# Reviewing a minibinder against Pediococcus PAI 1

Target, protease synthase and sporulation negative regulatory protein PAI 1 from Pediococcus: MTIEVQPIRERDLANLRRISIETFGATFGPYNAEADLQQHYQRAYNVDQLRQELLNPESQFFFAKIDDEIAGYLKTNVGDAQSEPMGAQVLEVERIYVRPSFQRRGVGTCLIKQAEQLAYAAHKTQIWLGVWENNKKAQHFYQMQGFKQVGDHRFQLGKSEQRDLILMKPVNNISEG

Starting design, a 74-residue minibinder: MSEAEKFLKYILDQRKEILKEFLKERGAEIKPEEIEEFEKLAEEIYEAFKKGEDIDEPRRKLRDFIQDIYRRYQ

Structure prediction before any mutation:
């Protein structure tokens, strides 16, 4: 089984929107009102917004694919593109999702490895992310990847206020040359 | 060239290709002076990277340049 990680292109915007909605809905749908989810999709996942994010060199998007099927995706940010003012020495994993039928097959680990390579290339010393406090499965995954909780914050999802845990891990040289 | 340098170059070239595709959809092409400016700004990022300096400042300059082009052709 080979997992291929590829940068997302302009022609991929419709697929990016679709997987963003699918995986976000699969993760948060059971815990949020449908109206709040739809409002989030309209703000965060409309095509013009995604294109602007894709063009921003402070952000990077990737698909993970297995046998030409999109299995998941990753968005990372540095600098001013970060969702919280975490400073110049860190890279944010803002979005990392694996489609339900592709979970537990190493896709998430490959996407974290991609984020580590980006952080190393950008001279960052740490990677950070937020994870919803009730997403215990994701929390365990990040702990296995070496993330530790360093704080929390609240955010709006439609009219609902939610709580994220803030996790960090150091950037190691995972490439041998 | 190190693996980190190869990856940085790849990311920068990806932005150029995305911008070209966006302009093509609008019946336009990236101008030669715009290609030259893009490559100049990308070189500033490479030079800062090689010196171990902060690359966020030159990266923001490239961001602003790309956004200016994007807005003009929307």

The site centers on the target's L54 to F62 segment, which runs from a helix through a loop into a strand. On one flank lie target residues P7 to R11; on the other, a helix carrying Q114 to A122 leads into a loop with H123 and K124. Binder helix 1 spans the site, helix 2 meets target A121 and H123, and helix 3 follows the central loop.

All structures and effects described here are predicted, and none rests on a measurement.

## I18Y

Predicted affinity is lower with I18Y than for the starting design. Binder I18, in helix 1, rests against target E10, L54 and L55. Tyrosine may be too bulky to settle beside the two leucines, but the variant has no reliable modelled pose to confirm this.

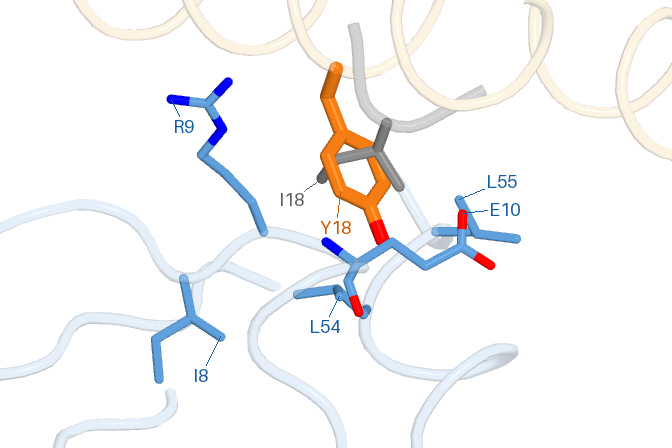
I18Y, with the old side chain in gray, the new one in orange, and target I8, R9, E10, L54 and L55 in blue. In every panel, a dashed line is a polar contact in that particular model; the text follows the consensus of the predictions, so the two can differ.

## E21Y

E21Y is expected to hurt binding. Binder E21, a turn further along helix 1, lies against target E10. Removing one of two neighboring acids might seem attractive, yet tyrosine brings no benefit. Its placement is uncertain, so contacts cannot explain the loss.

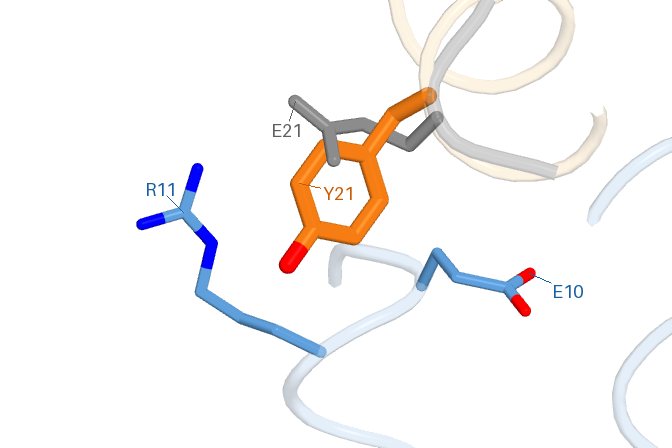
E21Y, with the variant overlaid on the earlier design's pose, beside target E10 and R11.

## F49H

Computed binding goes up sharply with F49H. In binder helix 2, phenylalanine leans on target A121 and H123. Histidine keeps a ring against H123 and adds a hydrogen bond to the backbone of A121. Carbonyls near the end of a helix often lack partners, which may explain why a ring that can donate a hydrogen bond suits this spot. F49H is carried forward.

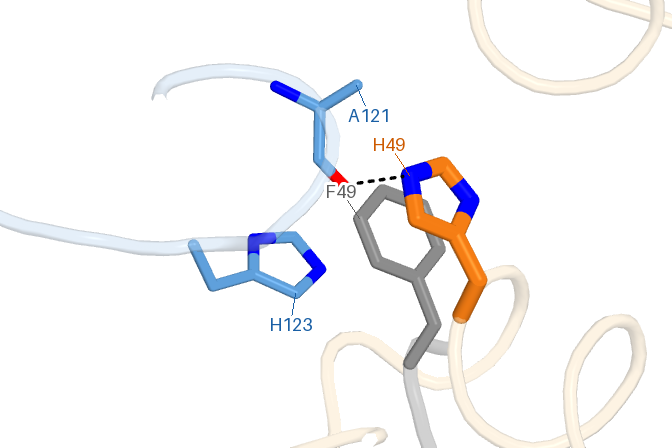
F49H beside target A121 and H123.

## Y10N

Added to the F49H design, Y10N is predicted to impair binding severely. Binder Y10, in helix 1, covers target P7, whereas asparagine finds no lasting partner. Binder R15 also loses touch with target P57. Aromatic rings pair well with proline, and a short amide probably cannot replace that surface.

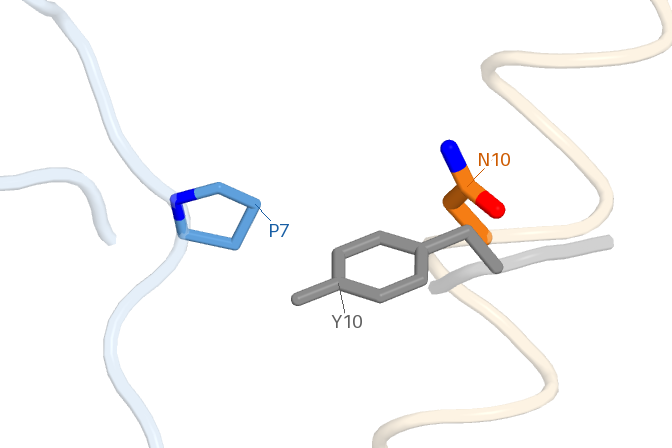
Y10N beside target P7.

## L62E

L62E makes predicted affinity much lower. Both leucine and glutamate at this helix 3 position touch target P57, but the mutation puts a charge against a nonpolar ring, likely at a cost in lost hydration. Binder R15 also gives up its hydrogen bonds to the backbone of target L54 and S59, suggesting that the disturbance spreads.

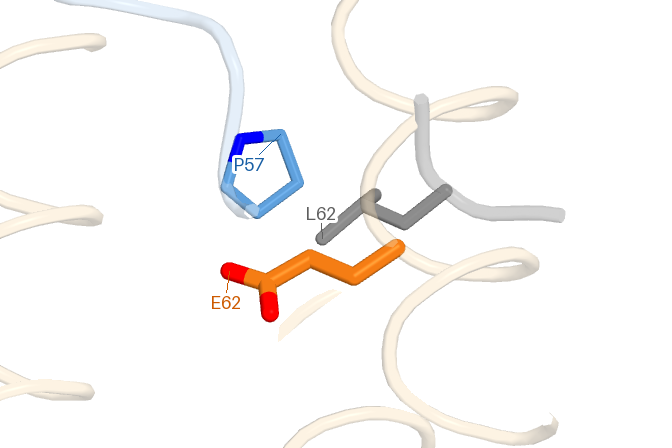
L62E beside target P57.

## H49V

Computed binding goes down steeply with H49V. The binder's histidine bonds to the backbone of target A121 and lies against H123. Valine does neither, leaving only a hydrogen bond from its own backbone to H123. A short, nonpolar side chain apparently lacks both the reach and the donor that this position rewards.

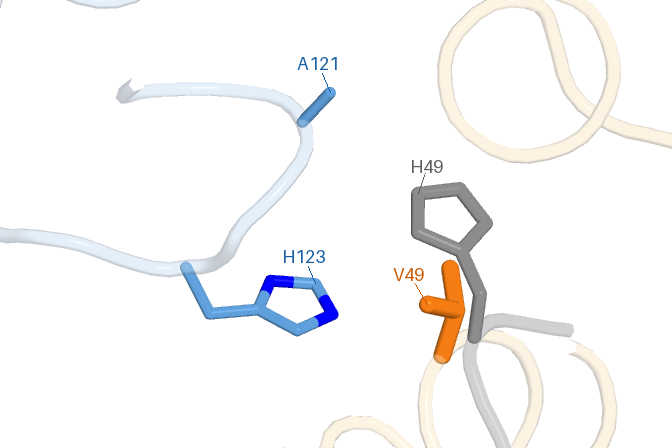
H49V with target A121 and H123.

## D56N

Although it hardly alters side-chain size, D56N is expected to hurt binding badly. Binder D56, in helix 3, forms a salt bridge with target K124. Asparagine still hydrogen-bonds to that lysine, so the missing negative charge is the likeliest cause.

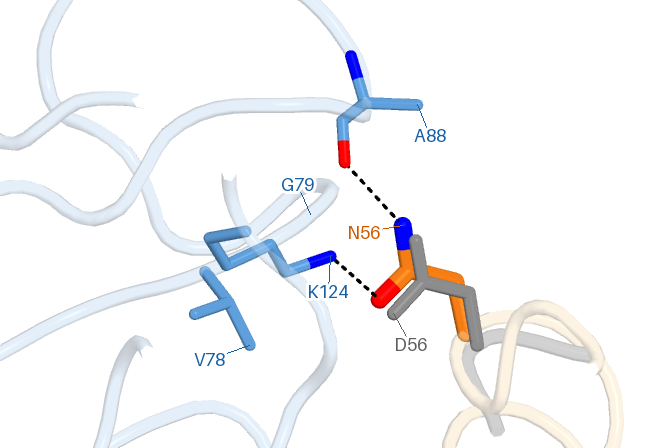
D56N among target V78, G79, A88 and K124.

## Y70S

Y70S is predicted to impair binding. Near the end of helix 3, binder Y70 lies across target Q52 and L55 and hydrogen-bonds to the backbone of D48. Serine only grazes Q52. New contacts elsewhere, including binder L19 against target L55, seem not to make up for the lost ring.

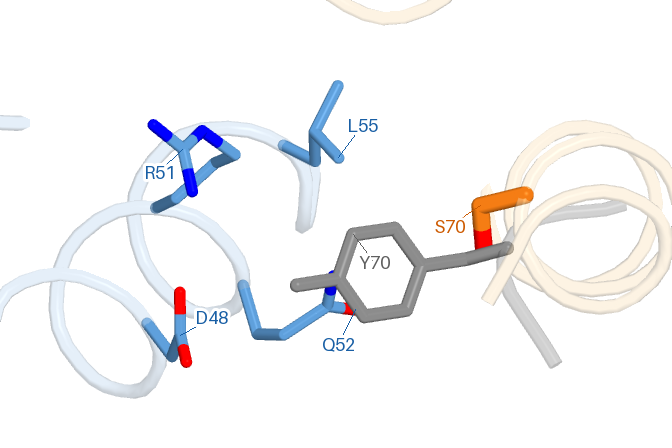
Y70S with target D48, R51, Q52 and L55.

## D56L

Predicted affinity is far lower with D56L. Leucine cannot reproduce the salt bridge from binder D56 to target K124. No dependable pose emerges for this variant, but the result agrees with D56N in pointing to a need for the charge.

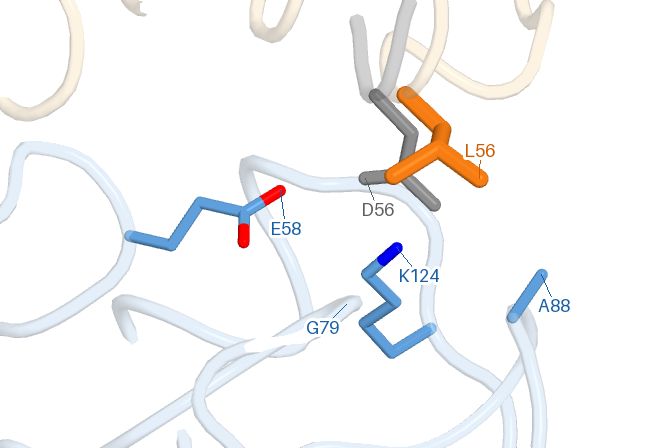
D56L among target E58, G79, A88 and K124.

## R15H

R15H is expected to help binding. In the best design so far, this helix 1 arginine hydrogen-bonds to target Q60 and to the backbone of L54, L55 and S59. Histidine retains the bonds to S59 and Q60 and nestles against P57 and Q60. Nearby, binder I11 takes over from F7 in contacting target F62.

A compact ring may fit the central loop with less loss of flexibility than a long arginine, although the shifted packing could also contribute. Counting hydrogen bonds alone would mislead here. R15H is carried forward alongside F49H.

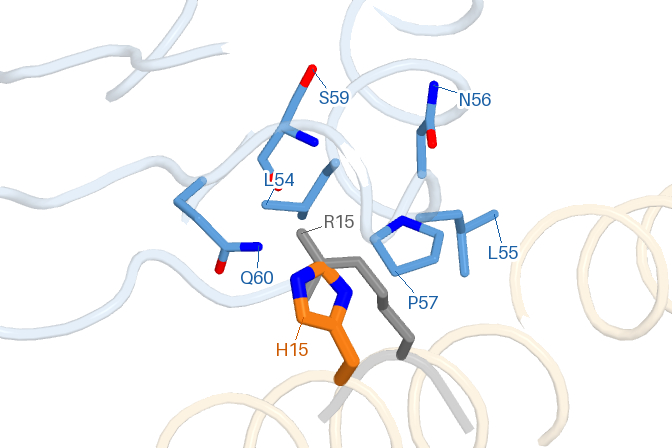
R15H with target L54, L55, N56, P57, S59 and Q60.

## I11Q

Against the R15H/F49H design, I11Q sends computed binding down sharply. Binder I11, in helix 1, sits on the hydrophobic pair of target F62 and L118. Glutamine keeps L118 but trades F62 for Q60, while binder H15 loses its hold on Q60 and binder Q14 its bond to target R9. The amide probably both weakens the nonpolar packing and upsets the neighboring hydrogen bonds.

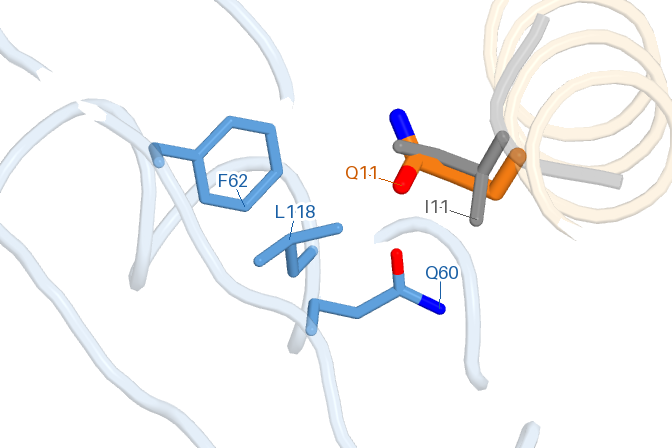
I11Q with target Q60, F62 and L118.

## F7M

F7M leaves predicted affinity essentially unchanged. Binder F7, early in helix 1, contacts target Q114, Q117 and L118; methionine meets Q117, L118 and A121. Binder I11 loses its contact with target F62, yet a flexible hydrophobic chain seems an adequate substitute for the ring. The best design so far keeps F7.

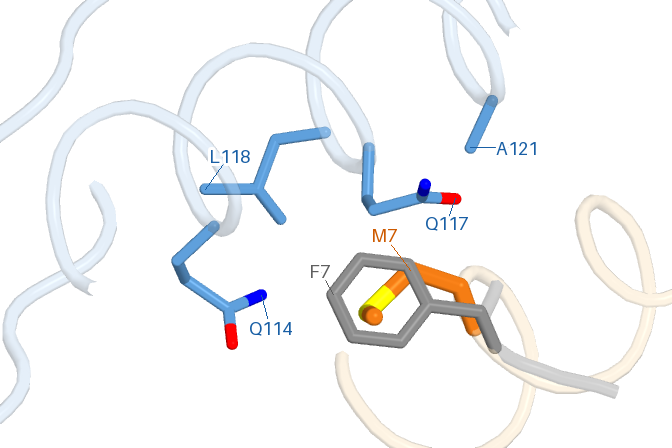
F7M with target Q114, Q117, L118 and A121.

## H49N

With H49N, predicted affinity is lower. Asparagine hydrogen-bonds to target H123, but lacks the binder histidine's packing against that residue and its bond to the backbone of target A121. Polarity alone appears insufficient: of the four residues seen here, only histidine combines the ring contact with that bond.

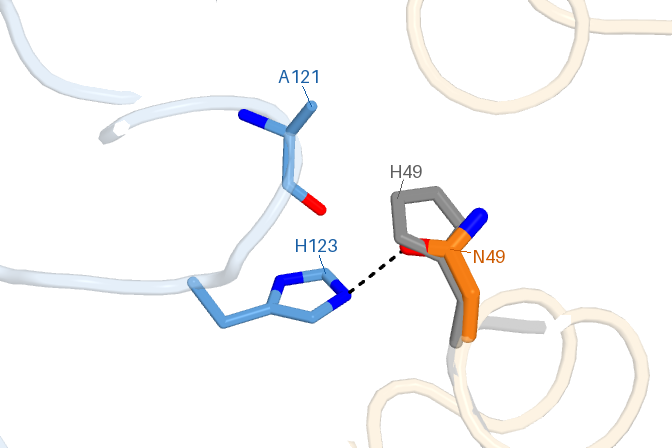
H49N with target A121 and H123.

## L62Y

L62Y is predicted to impair binding greatly. Tyrosine touches target P57 as leucine does, but binder E21 loses its salt bridge to target R9, and binder F22 leaves target L55. The larger ring may shift how the binder sits. Taken with L62E, this suggests a position suited to a nonpolar side chain of moderate size.

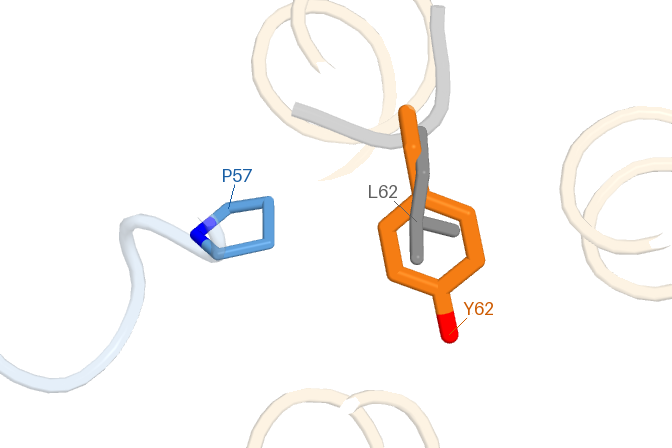
L62Y beside target P57.

## E21H

Computed binding drops a long way with E21H. In the best design so far, binder E21 forms salt bridges with target R9 and R11 and a hydrogen bond to the backbone of E10, none of which appears in the starting design. Histidine merely touches E10. The lost pairing with the two arginines probably explains much of the decline.

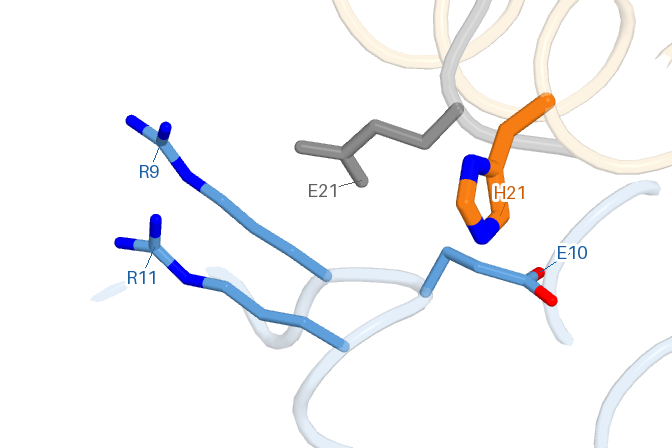
E21H with target R9, E10 and R11.

## I11Y

I11Y is expected to hurt binding severely. Tyrosine keeps the isoleucine's contacts with target F62 and L118, reaches P7 and Q60, and hydrogen-bonds to Q114. However, binder F7 loses target L118 and, as with I11Q, the bonds from binder Q14 to target R9 and from binder H15 to target Q60 disappear. The extra contacts seem to come at the neighbors' expense.

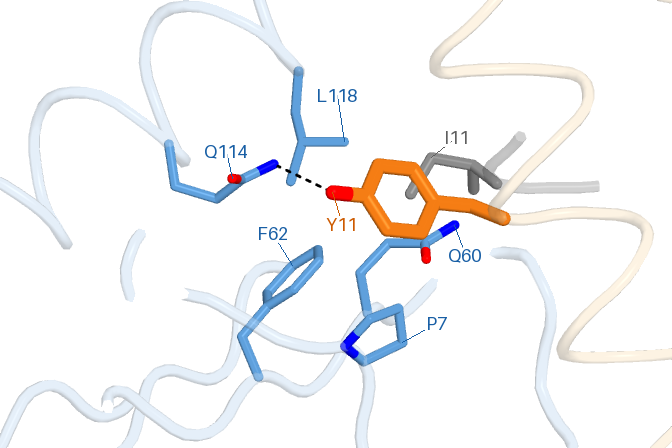
I11Y among target P7, Q60, F62, Q114 and L118.

## R15H/F49H

The best design overall is R15H/F49H, with much higher predicted affinity than the start and a confidently modelled interface. Each mutation enters on its own, F49H with a large computed gain and R15H with a more moderate one.

Final sequence: MSEAEKFLKYILDQHKEILKEFLKERGAEIKPEEIEEFEKLAEEIYEAHKKGEDIDEPRRKLRDFIQDIYRRYQ

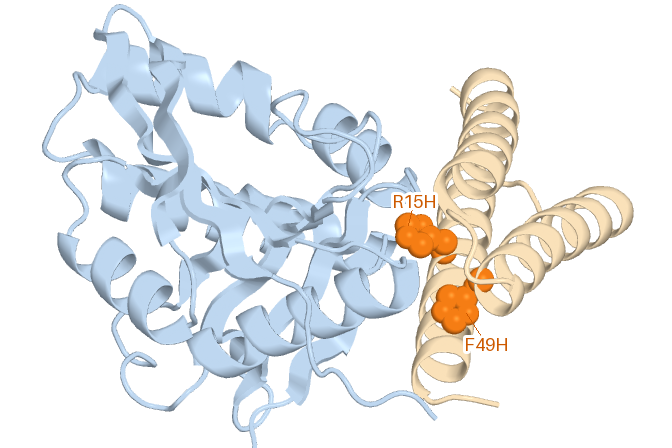
The final complex, with the target in pale blue, the binder in pale orange, and the R15H and F49H side chains as orange spheres.

## What this target wants from a binder

The predictions favor compact rings that can hydrogen-bond to the target's backbone: histidine at binder position 49 for target A121, and at position 15 for target S59 and the adjacent Q60. They also favor acids facing the target's basic residues, with binder D56 opposite K124 and binder E21 opposite R9 and R11.

Around these polar contacts, the preferred packing comes from binder Y10 on target P7, binder Y70 on target Q52 and L55, and medium-sized aliphatic side chains at binder positions 11, 18 and 62. These three cover target F62 and L118, L54 and L55, and P57, respectively. Binder position 7 accepts either phenylalanine or methionine.

The predictions argue against neutralizing the two acids, shrinking the two tyrosines, replacing H49, putting polar side chains at 11 or 62, or forcing tyrosine into 11, 18 or 62. They favor a side chain that preserves its neighbors' interactions over one that simply touches more of the target.